# Side-chain swaps in a nanobody designed against a UPF0225 protein

The target was the UPF0225 protein SAMN02949497_2077 from Methylococcaceae.

Target sequence used: MDIFAPCVCGSGQLYGQCCGPLLSRQFPAPTPEALMRSRYTAFQLRDADYVRDTWDPAHCPAKLDFEGDARVWSKLDILATLGGGEDDQRGVVEFKAQFELGEDTYMIHEVSRFHRLEGRWVYLDGTIAYHGKIAHQGKTLANAPCPCGSGKKYKKCCG

Starting nanobody, numbered sequentially along its chain: EVQLVESGGGVVQPGGSLRLSCAASGFTLDDYLMYWYRQAAGIERELIARIANNGDLLYVDSVKGRFTISRDNSENTMYLQMNSLRAEDTGLYYCAKVNTKKDDDDDWFIWGQGTLVTVSS

Predicted structure:
């Protein structure tokens, strides 16, 4: 990744001034928002080790790799944060992330929990508020199948 | 101790309106992200609206234009005004506060007990 390119996390900073130092383990993420941005970048770059290393071990999936994963992550919007300051032990990040799969665009809207583990921020888990196919300008396709695999229509499953 | 108490649920015909209340105690409401969720029979809870600590509002698409979240900080109470109600809005409605304190519990949110909304003809 070019350190002078805009960071793919959408922060408006250069990669070398945003997620790059975190993915290279030069610095731990200073906040849950910074960690969320770095994890999104790791998903886009298919860096499974970083995603695993920043996940609470008790909650991390046993199998975490990108084999057979055809998703191409395309956008991250941080919508809200709470907690996660220097004196906090927990923080929350609410975000929307988009990915392309084939010719379709999908979106995840998640409220994610973060906590300190031995002084560093790690991802704990998230409540999925919305997961499914979207149309132009981020609007949902109300009758589209939900990509979560529930078998329910998008508007009935994750909306 | 933190508590959330929902009220205002009831039975209403399609096209009708209800106003739900979430009375909070043990914390200051506008310091937190506050959510409304609903749960229909046989389905997991789903987010429907959020008011952020700075007042920013979010609605899921299925309720946009019909539901309005608000709060009254002097009463430490959050509200959900529900208009143009539909049968698919039937469910148990919960308010929720995000749990930002570390403890030994797995609590993701602090929930009220919920208030039932039934939309039927």
């Amino acid at each position: 990744m070019d350190i002078f390119a805009p960071c793919v996390c959408g922060s408006g900073q250069l990669y070398g001034q945003c997620c790059g130092p975190l993915l290279s383990r030069q610095f731990p993420a200073p906040t849950p928002e910074a960690l969320m941005r770095s994890r999104y970048t790791a998903f886009q770059l298919r860096d499974a080790d970083y995603v695993r290393d920043t996940w609470d071990p008790a909650h991390c999936p046993a199998k975490l790799d990108f084999e057979g994963d055809a998703r191409v992550w395309s956008k991250l919007d941080i919508l809200a944060t709470l907690g996660g300051g220097e004196d906090d032990q927990r923080g929350v990040v609410e975000f929307k992330a988009q990915f392309e799969l084939g010719e379709d665009t999908y979106m995840i809207h998640e409220v994610s929990r973060f906590h300190r583990l031995e002084g560093r921020w790690v991802y704990l888990d998230g409540t999925i508020a919305y997961h499914g196919k979207i149309a132009h300008q981020g609007k949902t396709l109300a009758n589209a199948p939900c990509p979560c695999g529930s078998g329910k229509k998008y508007k009935k499953c994750c909306g | 101790e933190v508590q959330l108490v929902e009220s205002g649920g009831g039975v209403v015909q399609p096209g009708g309106s209800l106003r739900l209340s979430c009375a909070a105690s043990g914390f200051t409401l506008d310091d937190y992200l506050m959510y409304w969720y609903r749960q229909a029979a046989g389905i997991e809870r789903e987010l429907i609206a959020r008011i952020a600590n700075n007042g920013d509002l979010l609605y899921v698409d299925s309720v946009k234009g019909r539901f309005t979240i608000s709060r009254d900080n002097s009463e430490n109470t959050m509200y959900l005004q529900m208009n143009s109600l539909r049968a698919e809005d039937t469910g148990l409605y919960y308010c929720a506060k995000v749990n930002t304190k570390k403890d030994d519990d797995d609590d993701w949110f602090i929930w009220g007990q919920g208030t039932l909304v039934t939309v039927s003809s």

Nothing here was measured; every structure and every effect on binding was predicted.

## Step 1: Y32L

The CDR1 swap Y32L was predicted to be damaging relative to the starting design, which remained the current lead. Y32 had rested against target L82, whereas the leucine variant could not be placed reliably on the target. Leucine kept a hydrophobic surface, so the reach or flat shape of the ring may have mattered.

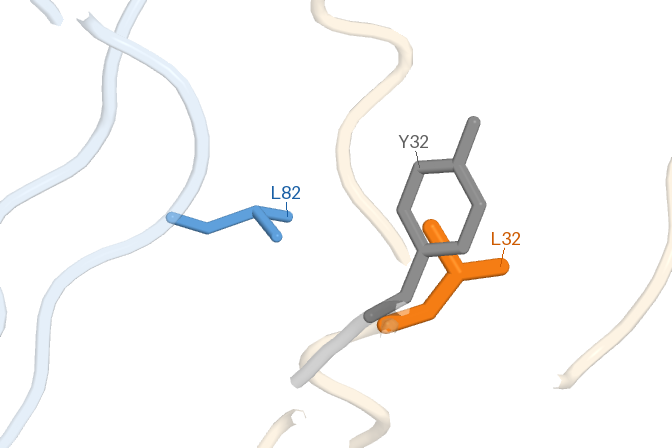
Y32L beside target L82, with the old side chain in gray, the new one in orange and the target in blue. The close-ups each come from a single predicted structure, whose polar contacts are dashed; the discussion ignores those that don't recur across predictions.

## Step 2: L58P

With L58P in CDR2, the nanobody was expected to be a much weaker binder, and the swap was dropped. L58 had lain against target H109; with proline, no dependable complex emerged. Proline restricts the backbone and lacks an amide hydrogen, so it may have distorted this stretch of the nanobody.

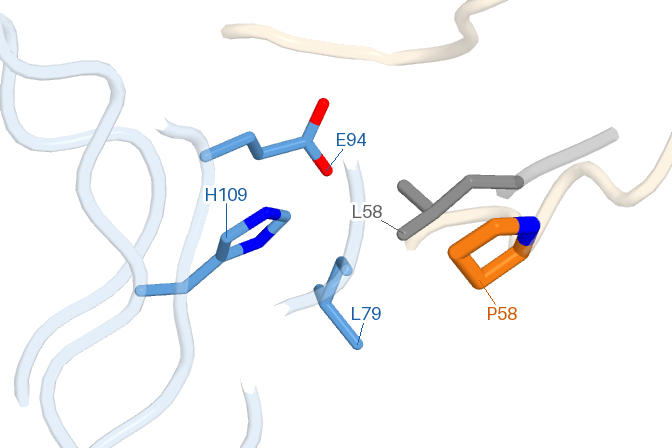
L58P laid onto the earlier pose, with target L79, E94 and H109.

## Step 3: K101N

K101N, in CDR3, was computed to be favorable and entered the current lead. K101 had made a backbone hydrogen bond to target R90, while N101 only grazed target R90 and R113. The nanobody shifted, and its T100 took over the bond to R90. Packing loosened between its Y32 and T100 and target L82, and between its L33 and target A80.

These contacts did not readily explain the gain. Removing a positive charge near two target arginines may have relieved repulsion.

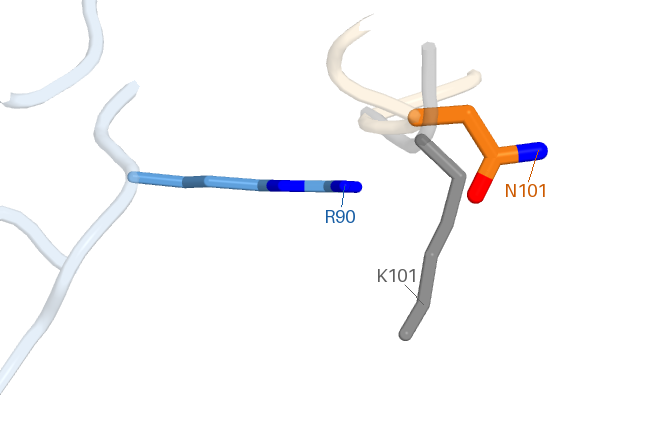
K101N near target R90, with the old binder laid onto the new pose.

## Step 4: L33Y

Introducing L33Y into CDR1 was predicted to be severely damaging, so leucine stayed. L33 had made light contact with target A80, L82, V92 and E94, and the tyrosine variant found no convincing fit. Light contact need not mean spare room: this largely nonpolar recess was probably too tight for a phenol ring.

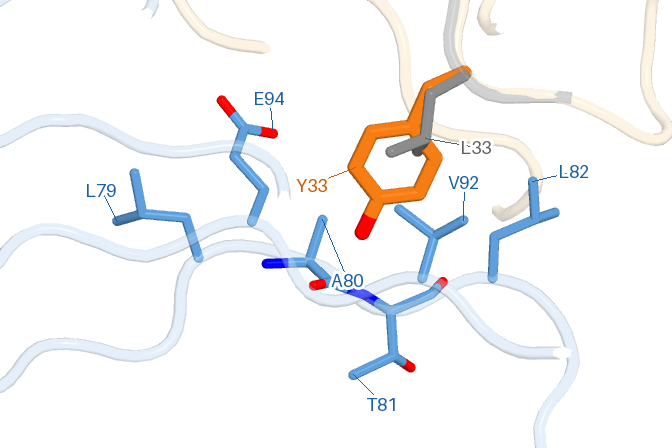
L33Y laid onto the earlier pose, among target A80, L82, V92 and E94.

## Step 5: R50K

The CDR2 swap R50K was computed to be strongly unfavorable and was set aside. R50 had formed a salt bridge with target E94, but with lysine the binding arrangement became uncertain. Positive charge alone was apparently insufficient. Arginine reaches farther, and its flat guanidinium group can offer a carboxylate paired hydrogen bonds in a geometry that lysine cannot copy.

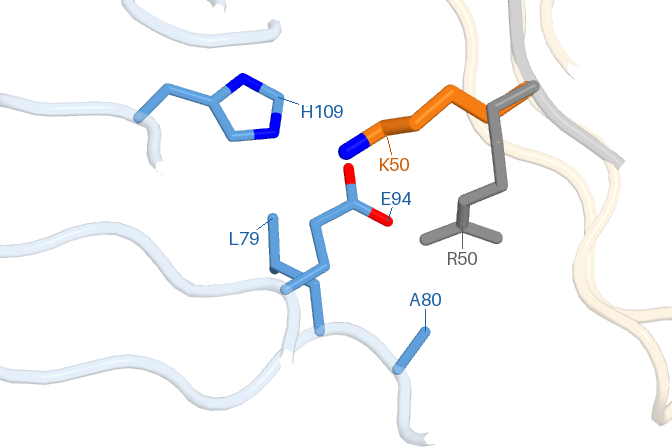
R50K laid onto the earlier pose, with target L79, A80, E94 and H109.

## Step 6: Y32I, R50I and T100N

Together, Y32I, R50I and T100N, one in each CDR, were expected to give a far weaker binder, and none was kept. In the current lead, Y32 brushed target L82, R50 paired with target E94, and T100 made a backbone hydrogen bond to target R90. The variant had no trustworthy placement. Isoleucine's inability to form the salt bridge was a plausible cause, although the swaps could not be judged separately.

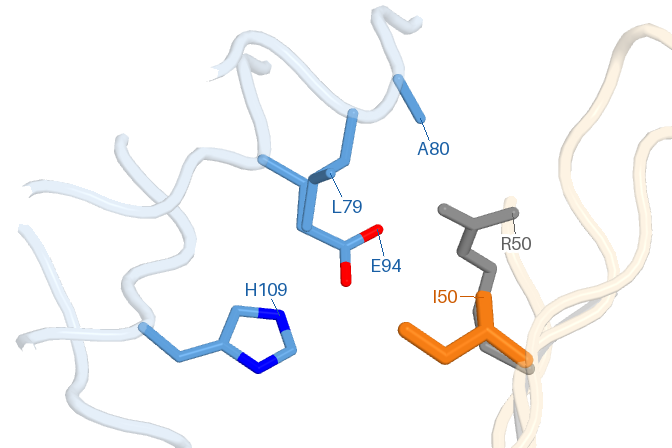
R50I laid onto the earlier pose, near target L79, A80, E94 and H109.

## Step 7: L58E

L58E in CDR2 was predicted to be tolerated, with no clear gain, so the current lead kept leucine. Glutamate preserved the contact with target H109, reached target L79 and formed a salt bridge with target K96. As the pose moved, nanobody V98 and T100 met target L82, but T100 lost its bond to target R90. Nanobody W108 traded target S112 and D125 for R90.

The gains and losses may have cancelled. That glutamate fitted here suggested that proline's problem went beyond the loss of leucine.

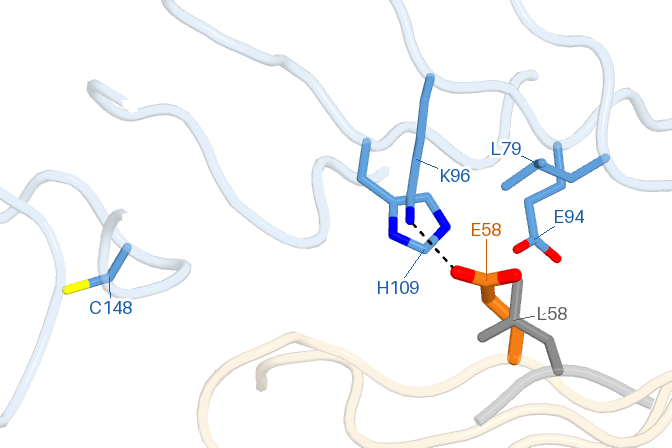
L58E with target L79, E94, K96 and H109.

## Step 8: N53T

Another CDR2 swap, N53T, was computed to be roughly neutral and was not carried forward. N53 had sat against target L82; in a shifted pose, threonine only skimmed target T81 and L82. The closer asparagine contact therefore seemed to contribute little.

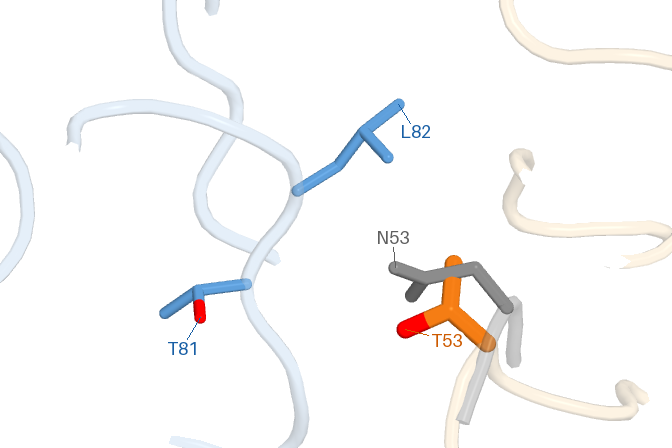
N53T beside target T81 and L82.

## Step 9: T100I

In CDR3, T100I was predicted to be advantageous, and the variant became the current lead. In place of threonine's backbone hydrogen bond to target R90, isoleucine nestled against target L82, R90, G91 and V92. The pose adjusted, also bringing nanobody F109 onto target T127.

Both side chains branch at the beta carbon, but isoleucine is larger and wholly nonpolar. It probably covered the hydrophobic patch around target L82 and V92 more fully.

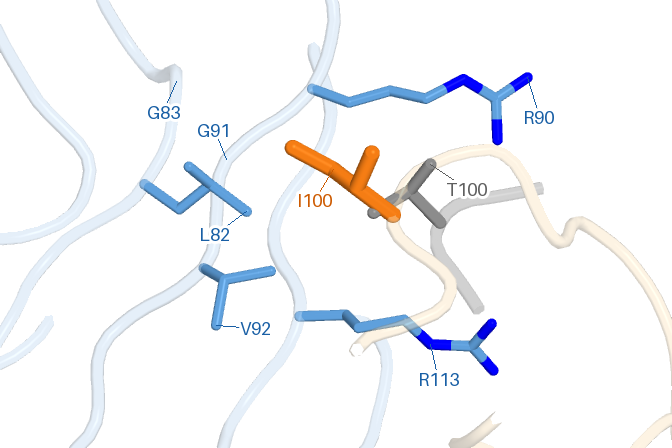
T100I among target L82, R90, G91 and V92.

## Step 10: W108Y

The variant carrying W108Y in CDR3 was expected to be a weaker binder and was discarded. Tryptophan had spanned target V111, S112, R113, D125, G126 and T127. Tyrosine lost V111 and S112 while adding a hydrogen bond to the backbone of target G126. That bond apparently did not repay the lost packing, perhaps because its polar partners first had to give up water.

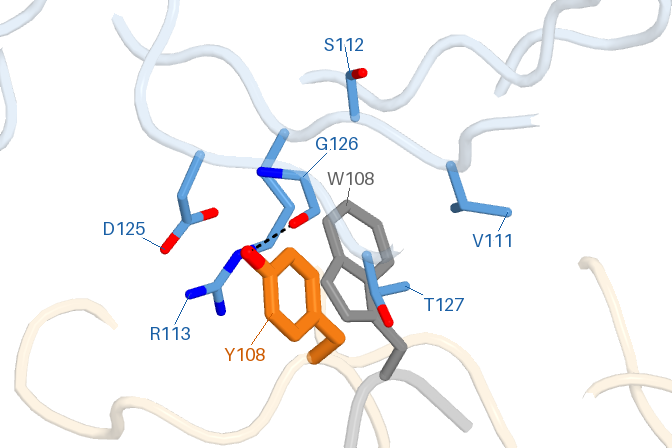
W108Y with target V111, S112, R113, D125, G126 and T127.

## Step 11: I100Q

I100Q was computed to be unfavorable, leaving isoleucine in CDR3. The pose shifted, and glutamine retained contact with target L82 but lost R90, G91 and V92. A flexible side chain ending in a polar amide seemed a poorer match for this patch, consistent with isoleucine's advantage over threonine.

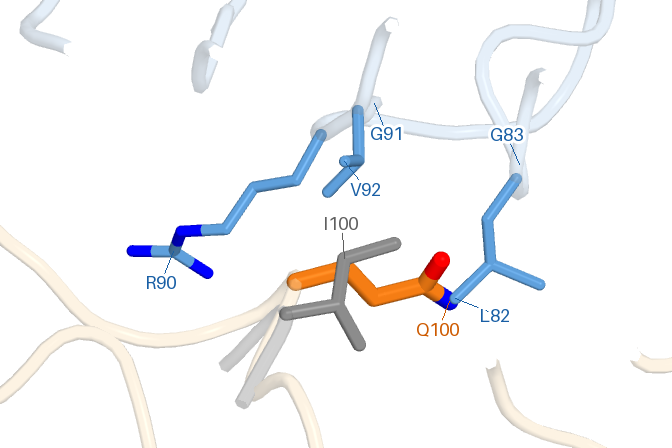
I100Q near target L82, R90, G91 and V92.

## Step 12: W108V

With W108V, the nanobody was expected to be a stronger binder, and this CDR3 swap joined the current lead. Valine kept tryptophan's contacts with target R113, G126 and T127 and gave up V111, S112 and D125. Elsewhere, nanobody N99 gained a backbone hydrogen bond to target R113.

Valine touched less of the target than tyrosine yet fared better, so lost packing alone could not explain this position. A compact, branched residue may have let the loop settle against R113, whereas tyrosine kept much of tryptophan's bulk without its full coverage.

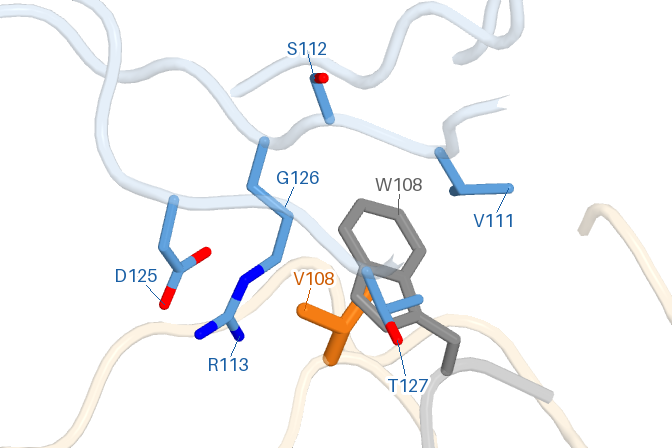
W108V with target V111, S112, R113, D125, G126 and T127.

## Step 13: D30S, N101D and K102S

The combination of D30S in CDR1 with N101D and K102S in CDR3 was predicted to be advantageous, and all three were carried forward. Nanobody position 30 had no lasting target contact before or after. N101 had by then acquired a backbone hydrogen bond to target R113, while K102 formed a salt bridge with target D56 and leaned on target L124. In the new pose, D101 merely brushed target R90, and S102 lightly met target R90 and R113.

The thinner contacts did not account for the result. A more negative loop may have suited the target's arginines, but no single swap could be credited.

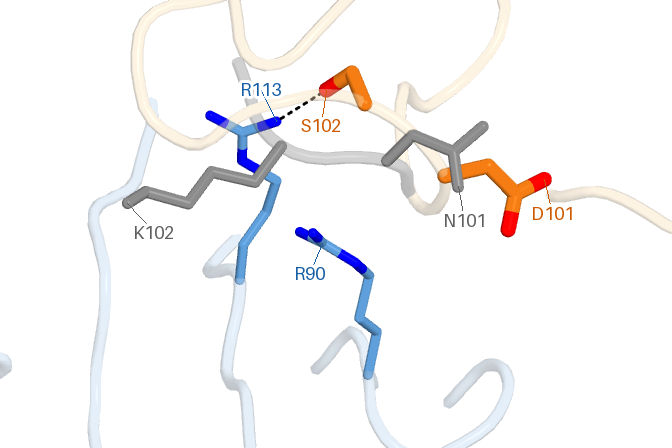
K102S and N101D near target R90 and R113, with the old binder laid onto the new pose.

## Step 14: Y32A, R50L and S102W

Changing all three CDRs through Y32A, R50L and S102W was computed to be highly unfavorable, and the current lead stood. Beforehand, Y32 lay against target L82, R50 bridged to target E94, and S102 grazed target R90 and R113. Afterward, no reliable binding geometry was found. Losing R50 was again a likely contributor, though removing the ring at 32 or adding bulk at 102 could also have hurt.

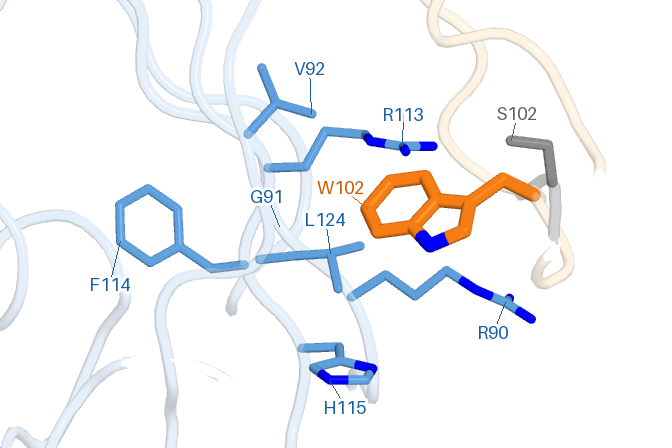
S102W with target R90, R113, H115 and L124.

## Step 15: S102E

S102E in CDR3 was predicted to be tolerated but to make little difference, so serine was retained. Glutamate replaced serine's glancing contacts with target R90 and R113 by a backbone hydrogen bond to R90. Its carboxylate formed no salt bridge, which may explain why the extra negative charge brought no benefit.

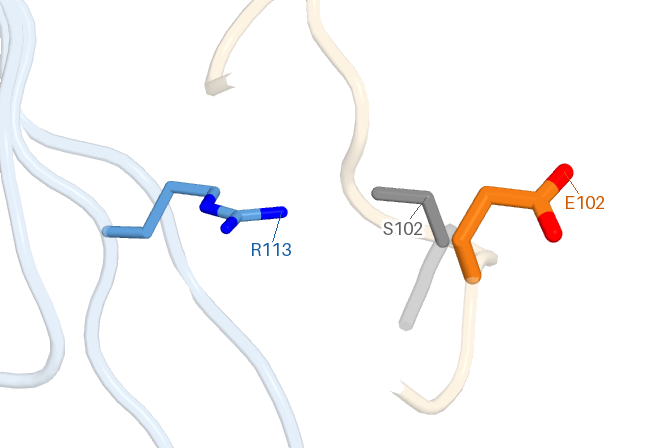
S102E beside target R113.

## The resulting design: D30S, T100I, K101D, K102S and W108V

The best design overall came from step 13. It was expected to be a far stronger binder than the start, and its interface was modelled with confidence.

Its sequence: EVQLVESGGGVVQPGGSLRLSCAASGFTLSDYLMYWYRQAAGIERELIARIANNGDLLYVDSVKGRFTISRDNSENTMYLQMNSLRAEDTGLYYCAKVNIDSDDDDDVFIWGQGTLVTVSS

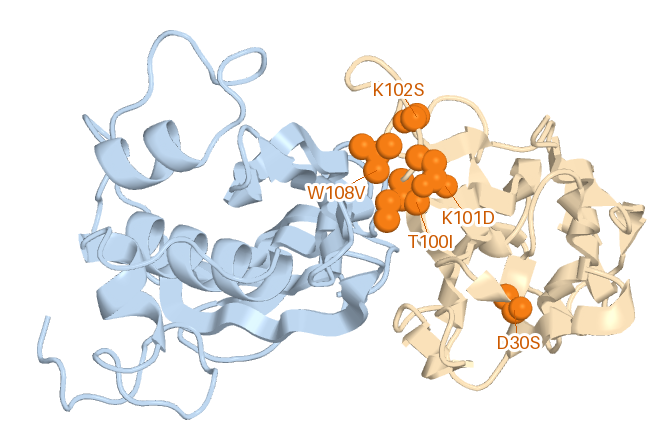
The whole final complex, with the target in pale blue, the binder in pale orange and the side chains that differ from the start as orange spheres.

## What this target wanted from a binder

The predictions favored arginine at nanobody position 50, paired with target E94, which also took a hydrogen bond from nanobody Y35. Around target A80, L82 and V92 they favored well-fitted hydrophobic surfaces on the binder: tyrosine's ring at 32, leucine at 33 and isoleucine at 100. Near target R113, G126 and T127, compact valine at binder position 108 was preferred to either aromatic residue.

Facing target R90 and R113, the favored loops carried small polar or acidic residues at 101 and 102 instead of lysines, although only the removal of K101 was tested alone. Binder positions 53, 58 and 102 allowed some variation, but an added salt bridge or hydrogen bond did not guarantee a predicted gain.

On the binder, the predictions argued most strongly against replacing R50, even with lysine, against tyrosine at 33 and against proline at 58. They also disfavored leucine at 32, glutamine at 100 and tyrosine at 108.